The target was a DUF503 domain-containing protein from Thermanaerovibrio, and the binder was an antibody Fv. Its site combined an acidic stretch of strand, a neighbouring helix and nearby loops. Structures and outcomes here were all computed, and no affinity was measured.

Target: MTARGWIGYLKVDLLSSSFQTLKDRRSWIRSTLDQARGKFNVSVGDLSPDGAVTRVTLCFALAGSSSSDVEGRLGSLRSLVSRMAEDHGLEVLDFWEEVLCDDDI

Starting Fv: VH: EVQLVQSGAEVKKPGSSVKVSCKASGYNFSISLMHWVRQAPGQGLEWIGYIIPLDGETKYAQKFQGRVTLTSDKSTSTAYMELSSLRSEDTAVYYCARKYEGGMYLDVWGQGTTVTVSS VL: DIQMTQSPSSLSASVGDRVTITCRASEHIHNFLSWYQQKPGKVPKLLIYNADNLAEGVPSRFSGSGSGTDFTLTISSLQPEDVATYYCQHLQLSYSTFGQGTRLEIK

Numbering ran sequentially along each chain. Binder residues carry VH or VL, and unprefixed residues are the target's.

The first mutant combined VH Leu33→Trp, VH Glu57→Gly and VL Phe32→Tyr. The leucine had rested against Glu91, the glutamate had paired with Arg55, and the phenylalanine had contacted Arg78, Phe95 and Glu97. Predicted affinity fell sharply from that of the starting design, the initial incumbent. No reliable complex emerged, so crowding by tryptophan and loss of the salt bridge remained only possible causes.

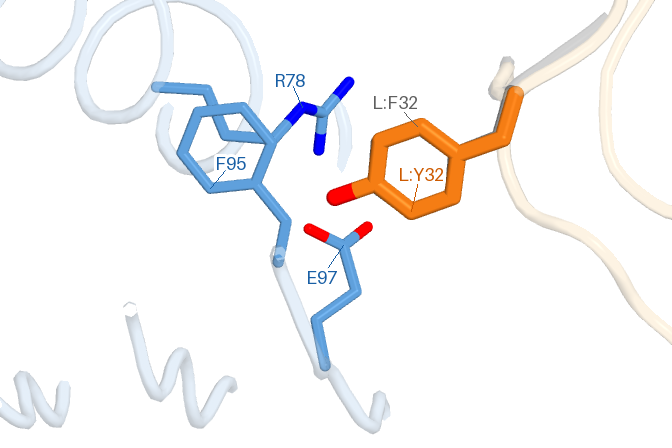
VL Phe32→Tyr, overlaid on the earlier pose near Arg78, Phe95 and Glu97, with the old side chain gray, the new one orange and target residues blue. Here and below, any dashes link polar atoms that lie close in one sampled model; the text follows the consensus of the predictions, so the two can differ.

VH Ser32→Asn and VH Leu54→Arg changed a serine that grazed Glu91 and a leucine lying against Leu15 and Thr54. Per the model, the pair probably impaired recognition severely. The pose was uncertain, though a charge beside Leu15 plausibly suited that patch poorly.

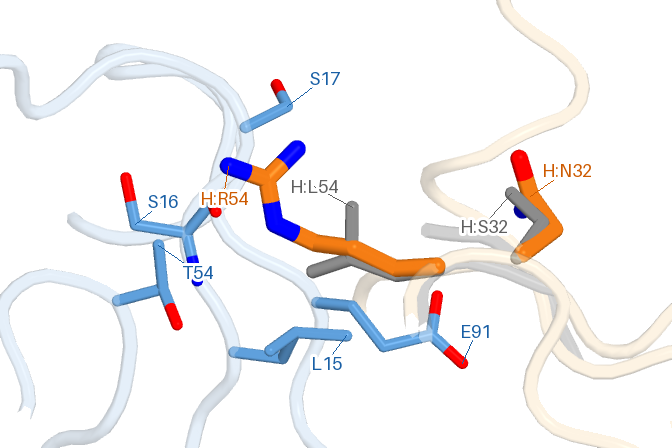
VH Leu54→Arg and VH Ser32→Asn with Leu15, Ser17, Thr54 and Glu91.

VL Asn31→Asp altered a CDR-L1 residue hydrogen-bonded to Arg78. The mutant was predicted to engage the target about as strongly as the incumbent and was not kept. A salt bridge replaced the hydrogen bond, perhaps gaining little after the cost of shedding water.

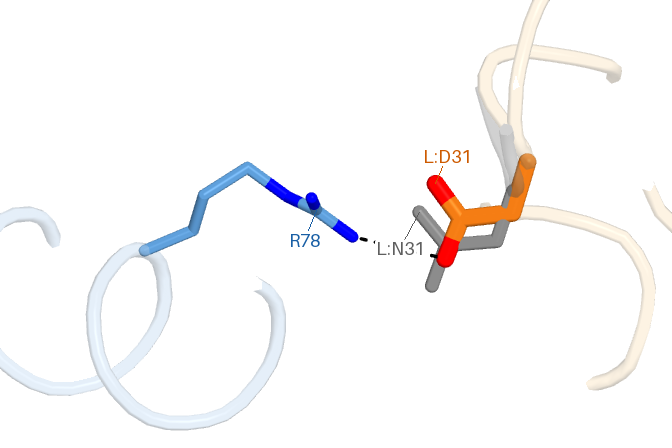
VL Asn31→Asp beside Arg78.

VH Gly102→Thr added a side chain in CDR-H3, where the backbone bonded to Ser82. It was computed to be beneficial for binding, and the mutant became the incumbent. Threonine kept that bond, nestled against Ser82, Glu86 and Val92, and hydrogen-bonded to Glu86. It apparently filled spare room between helix and strand while offering the acid a hydroxyl.

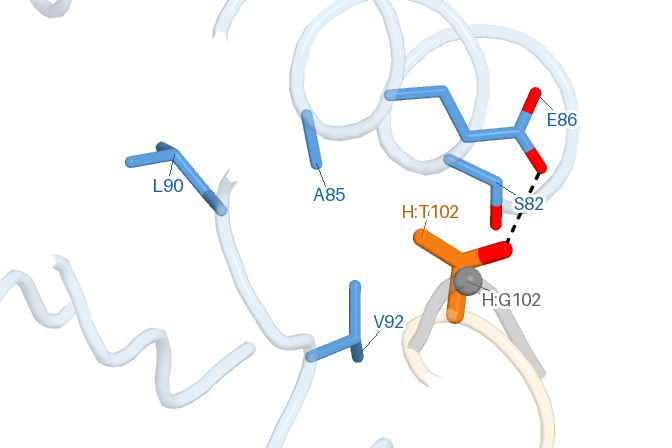
VH Gly102→Thr among Ser82, Ala85, Glu86 and Val92.

VH Ser32→Asp changed the CDR-H1 serine at the fringe of Glu91. With it introduced, modelled affinity fell. The new carboxylate sat near Glu91, suggesting repulsion, and a hydrogen bond from VH Asn28 to Ser17 disappeared.

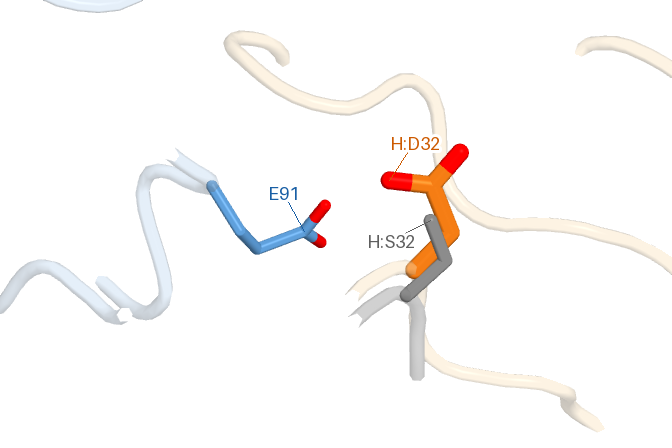
VH Ser32→Asp near Glu91.

VH Leu33→Asn replaced a side chain touching Glu91 and Leu93. Predicted affinity went down. The new residue made a backbone hydrogen bond to Glu91, and VH Ile52 reached Leu93, but these seemingly did not make up for the leucine's nonpolar contact.

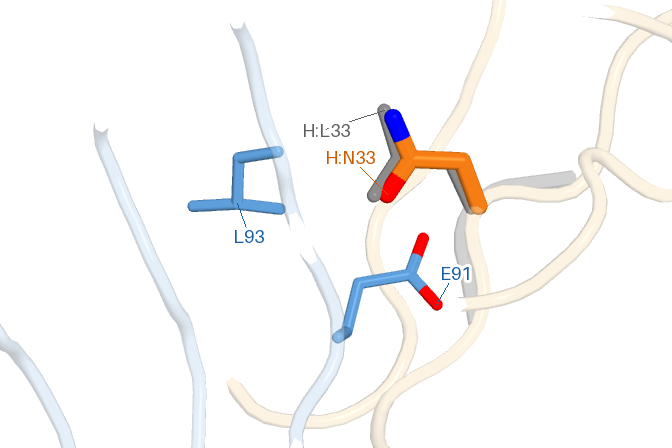
VH Leu33→Asn with Glu91 and Leu93.

VH Asp55→Gly removed a partner of Arg55, while VL Phe32→Trp enlarged the ring against Arg78, Phe95 and Glu97. Per the model, recognition probably stayed intact, and the incumbent stood. Glycine made no lasting contact, while tryptophan kept the old ones and added Trp96. Either both mutations mattered little or their effects cancelled.

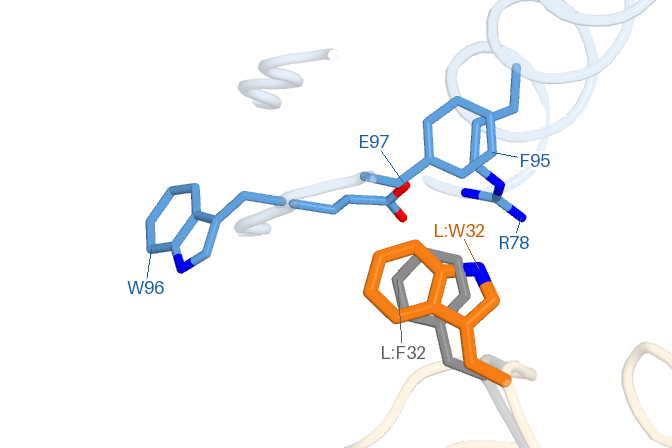
VL Phe32→Trp with Arg78, Phe95, Trp96 and Glu97.

VH Lys99→Pro came with VL Phe32→Tyr. The lysine had formed a salt bridge to Glu91 and a hydrogen bond to the Val92 backbone, and the phenylalanine had met Arg78, Phe95 and Glu97. The mutant was predicted to engage far less strongly than the incumbent. It gave no dependable pose. Proline could supply neither lysine interaction, but the tyrosine, present in both this and the first mutant, was also suspect.

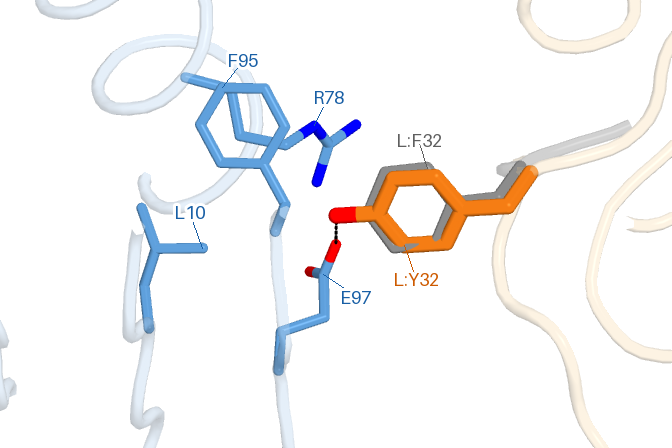
VL Phe32→Tyr with Leu10, Arg78, Phe95 and Glu97.

VH Ile31→Val shortened a residue spanning Leu15, Ser16, Ser17, Leu90 and Glu91, and VL Gln92→Leu replaced one bonded to the Phe95 backbone. Together they were computed to be strongly detrimental to binding. Valine retained only Leu15 and Ser17, leucine merely brushed Asp94 and Phe95, and VL Phe32 lost Glu97. Thinner contact on both chains may have been responsible.

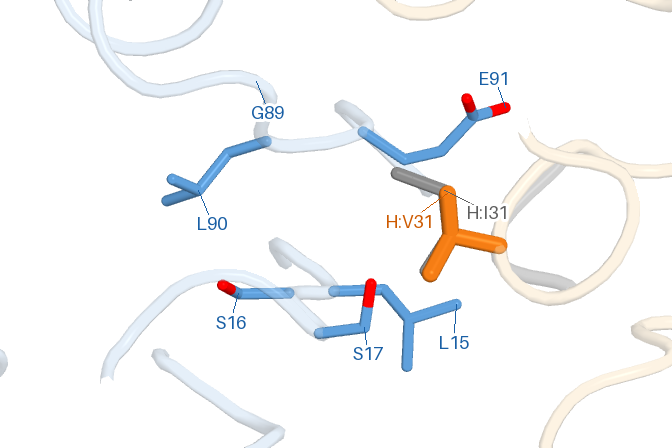
VH Ile31→Val with Leu15, Ser16, Ser17, Leu90 and Glu91.

VH Glu101→Arg and VL Leu93→Arg changed residues whose backbones bonded to Val92 and Asp94, respectively; the leucine also leaned on Asp94. With both introduced, modelled affinity rose, and this mutant became the incumbent. The backbone bonds survived. VH Arg101 lay along Gly89, Leu90 and Glu91, and VL Arg93 along Asp94 and Trp96. VL His30 gained a bond to Glu71, although VH Asn28 and VH Ile31 lost contacts. A more positive binder probably suited the acidic strand, but neither mutation was isolated.

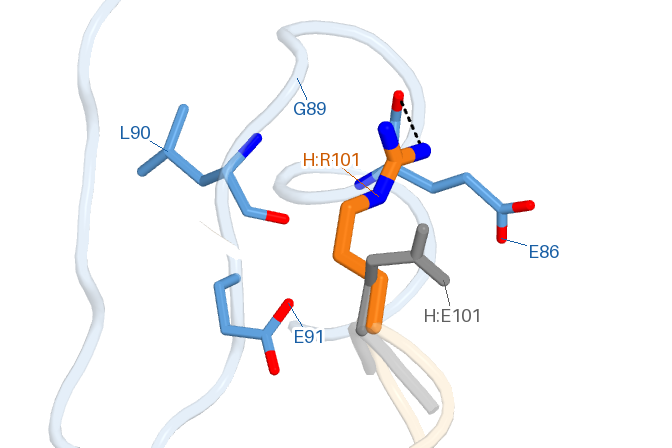
VH Glu101→Arg with Glu86, Gly89, Leu90 and Glu91.

VH Asp55→Leu and VL Gln92→Thr replaced the residues bonded to Arg55 and the Phe95 backbone. Predicted affinity went up, and both were carried forward. Leucine settled against Leu15, while threonine only skimmed Asp94. VH Ser32 bonded to Glu91, and VH Asn28 and VH Ile31 regained Ser17 and Glu91, but VH Glu57 lost Arg55, among other losses. Nonpolar contact with Leu15 may have outweighed the salt bridges, though the mutations' shares were unresolved.

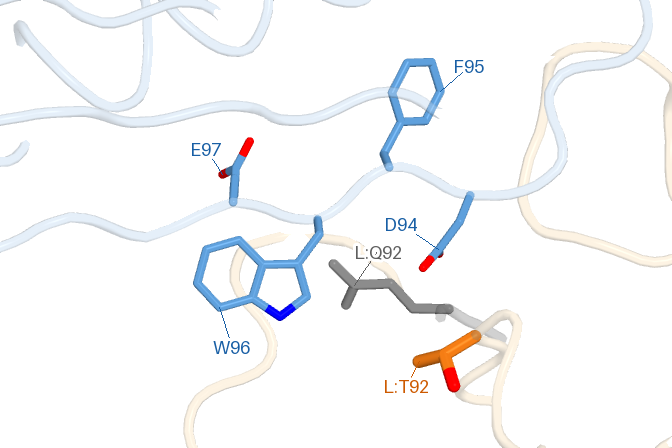
VL Gln92→Thr near Asp94, Phe95, Trp96 and Glu97.

VH Leu54→Pro, VL Thr92→Ile and VL Arg93→Phe came next. The leucine had covered Leu15 and Thr54, and the threonine had grazed Asp94. The arginine, close to Arg55, had by now paired with Asp13 and touched Leu93 and Asp94. Per the model, recognition was probably badly impaired. Proline and isoleucine hardly reached the target, and phenylalanine met Trp96, keeping a backbone bond to Asp94. New bonds from VL Ser94 to Asp94 apparently could not offset the lost salt bridge and nonpolar cover.

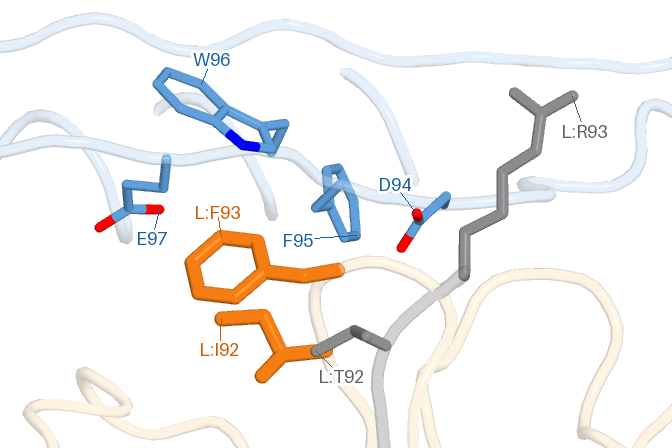
VL Arg93→Phe and VL Thr92→Ile near Asp94, Phe95, Trp96 and Glu97, with the old binder overlaid on the new pose.

VH Arg101→Pro, VL Asn31→Asp and VL Tyr95→Gly were combined. The arginine had lain along Gly89, Leu90 and Glu91, the asparagine had bonded to Arg78, and the tyrosine had lacked a stable contact. The mutant was predicted to engage more strongly and became the incumbent. Proline kept only the backbone bond to Val92, aspartate paired with Arg78, and glycine stayed out of contact. VL His30 and VL Phe32 each lost an interaction with Glu97. The contacts did not explain the gain, since the aspartate alone had been neutral earlier; proline may have stiffened CDR-H3.

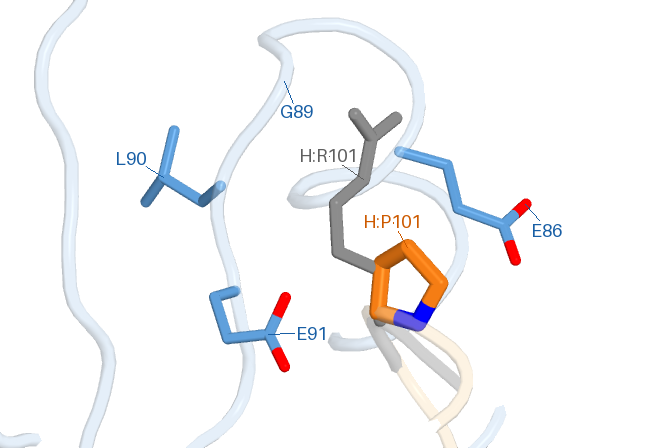
VH Arg101→Pro with Glu86, Gly89, Leu90 and Glu91.

VH Tyr100→Ile removed a hydrogen bond to Glu86. It was computed to be detrimental to binding. Isoleucine only brushed Glu91, and VH Thr102 lost its bond to Glu86 and its contact with Val92. The tyrosine had probably helped seat the loop against the helix.

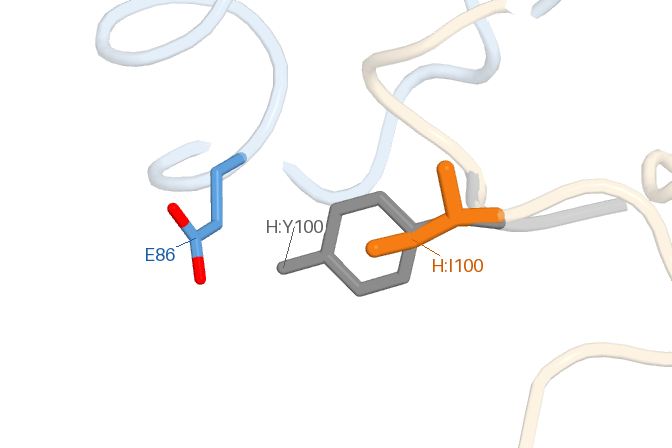
VH Tyr100→Ile near Glu86.

VH Asn28→Asp changed a hydrogen-bond partner of Ser17. Modelled affinity held steady, and the incumbent remained. The bond persisted, presumably because either side chain could accept it.

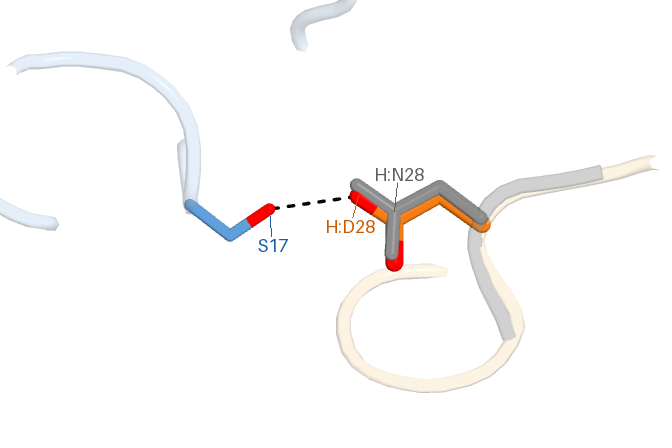
VH Asn28→Asp beside Ser17.

VH Ile31→His and VH Leu55→Tyr replaced residues that both touched Leu15, the isoleucine also reaching Ser16, Ser17, Leu90 and Glu91. Predicted affinity dropped steeply. Histidine bonded to the Ser16 backbone but lost Leu90 and Glu91, while tyrosine touched Leu15 and Arg55 and bonded to Thr54. The added hydrogen bonds seemed a poor exchange for aliphatic fit.

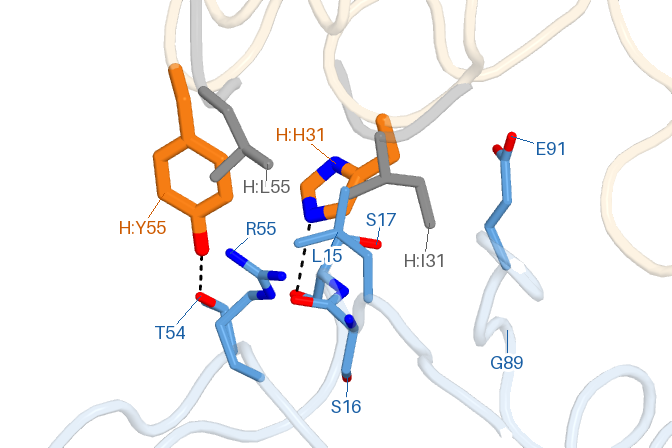
VH Ile31→His and VH Leu55→Tyr with Leu15, Ser16, Ser17, Thr54, Arg55 and Glu91.

The best design carried VH Asp55→Leu, VH Glu101→Pro, VH Gly102→Thr, VL Asn31→Asp, VL Gln92→Thr, VL Leu93→Arg and VL Tyr95→Gly. It was predicted to bind far better than the start, with a confidently modelled interface.

Final Fv: VH: EVQLVQSGAEVKKPGSSVKVSCKASGYNFSISLMHWVRQAPGQGLEWIGYIIPLLGETKYAQKFQGRVTLTSDKSTSTAYMELSSLRSEDTAVYYCARKYPTGMYLDVWGQGTTVTVSS VL: DIQMTQSPSSLSASVGDRVTITCRASEHIHDFLSWYQQKPGKVPKLLIYNADNLAEGVPSRFSGSGSGTDFTLTISSLQPEDVATYYCQHLTRSGSTFGQGTRLEIK

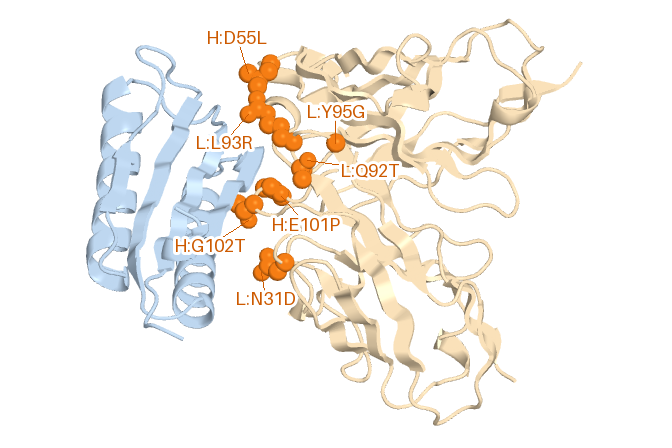
The final complex, with the target pale blue, the binder pale orange and mutated side chains as orange spheres.

Overall, the predictions favored hydroxyl-bearing residues facing Glu86, namely VH Tyr100 and VH Thr102, and nonpolar contact from VH Leu33. These preferences rested on single mutations. Combined mutants suggested aliphatic cover around Leu15 from VH Ile31, VH Leu54 and VH Leu55, with positive charges from VH Lys99 at Glu91 and VL Arg93 near Asp13 and Asp94. VH position 101 kept its backbone bond to Val92 with very different side chains, and VL position 32 accommodated phenylalanine or tryptophan against Arg78 and Phe95.

The predictions disfavored an acid at VH position 32 beside Glu91 and, less certainly, shortening VH Ile31, replacing VH Leu54 or placing tyrosine at VL position 32. Salt bridges to Arg55 appeared dispensable, and one to Arg78 brought no predicted gain by itself.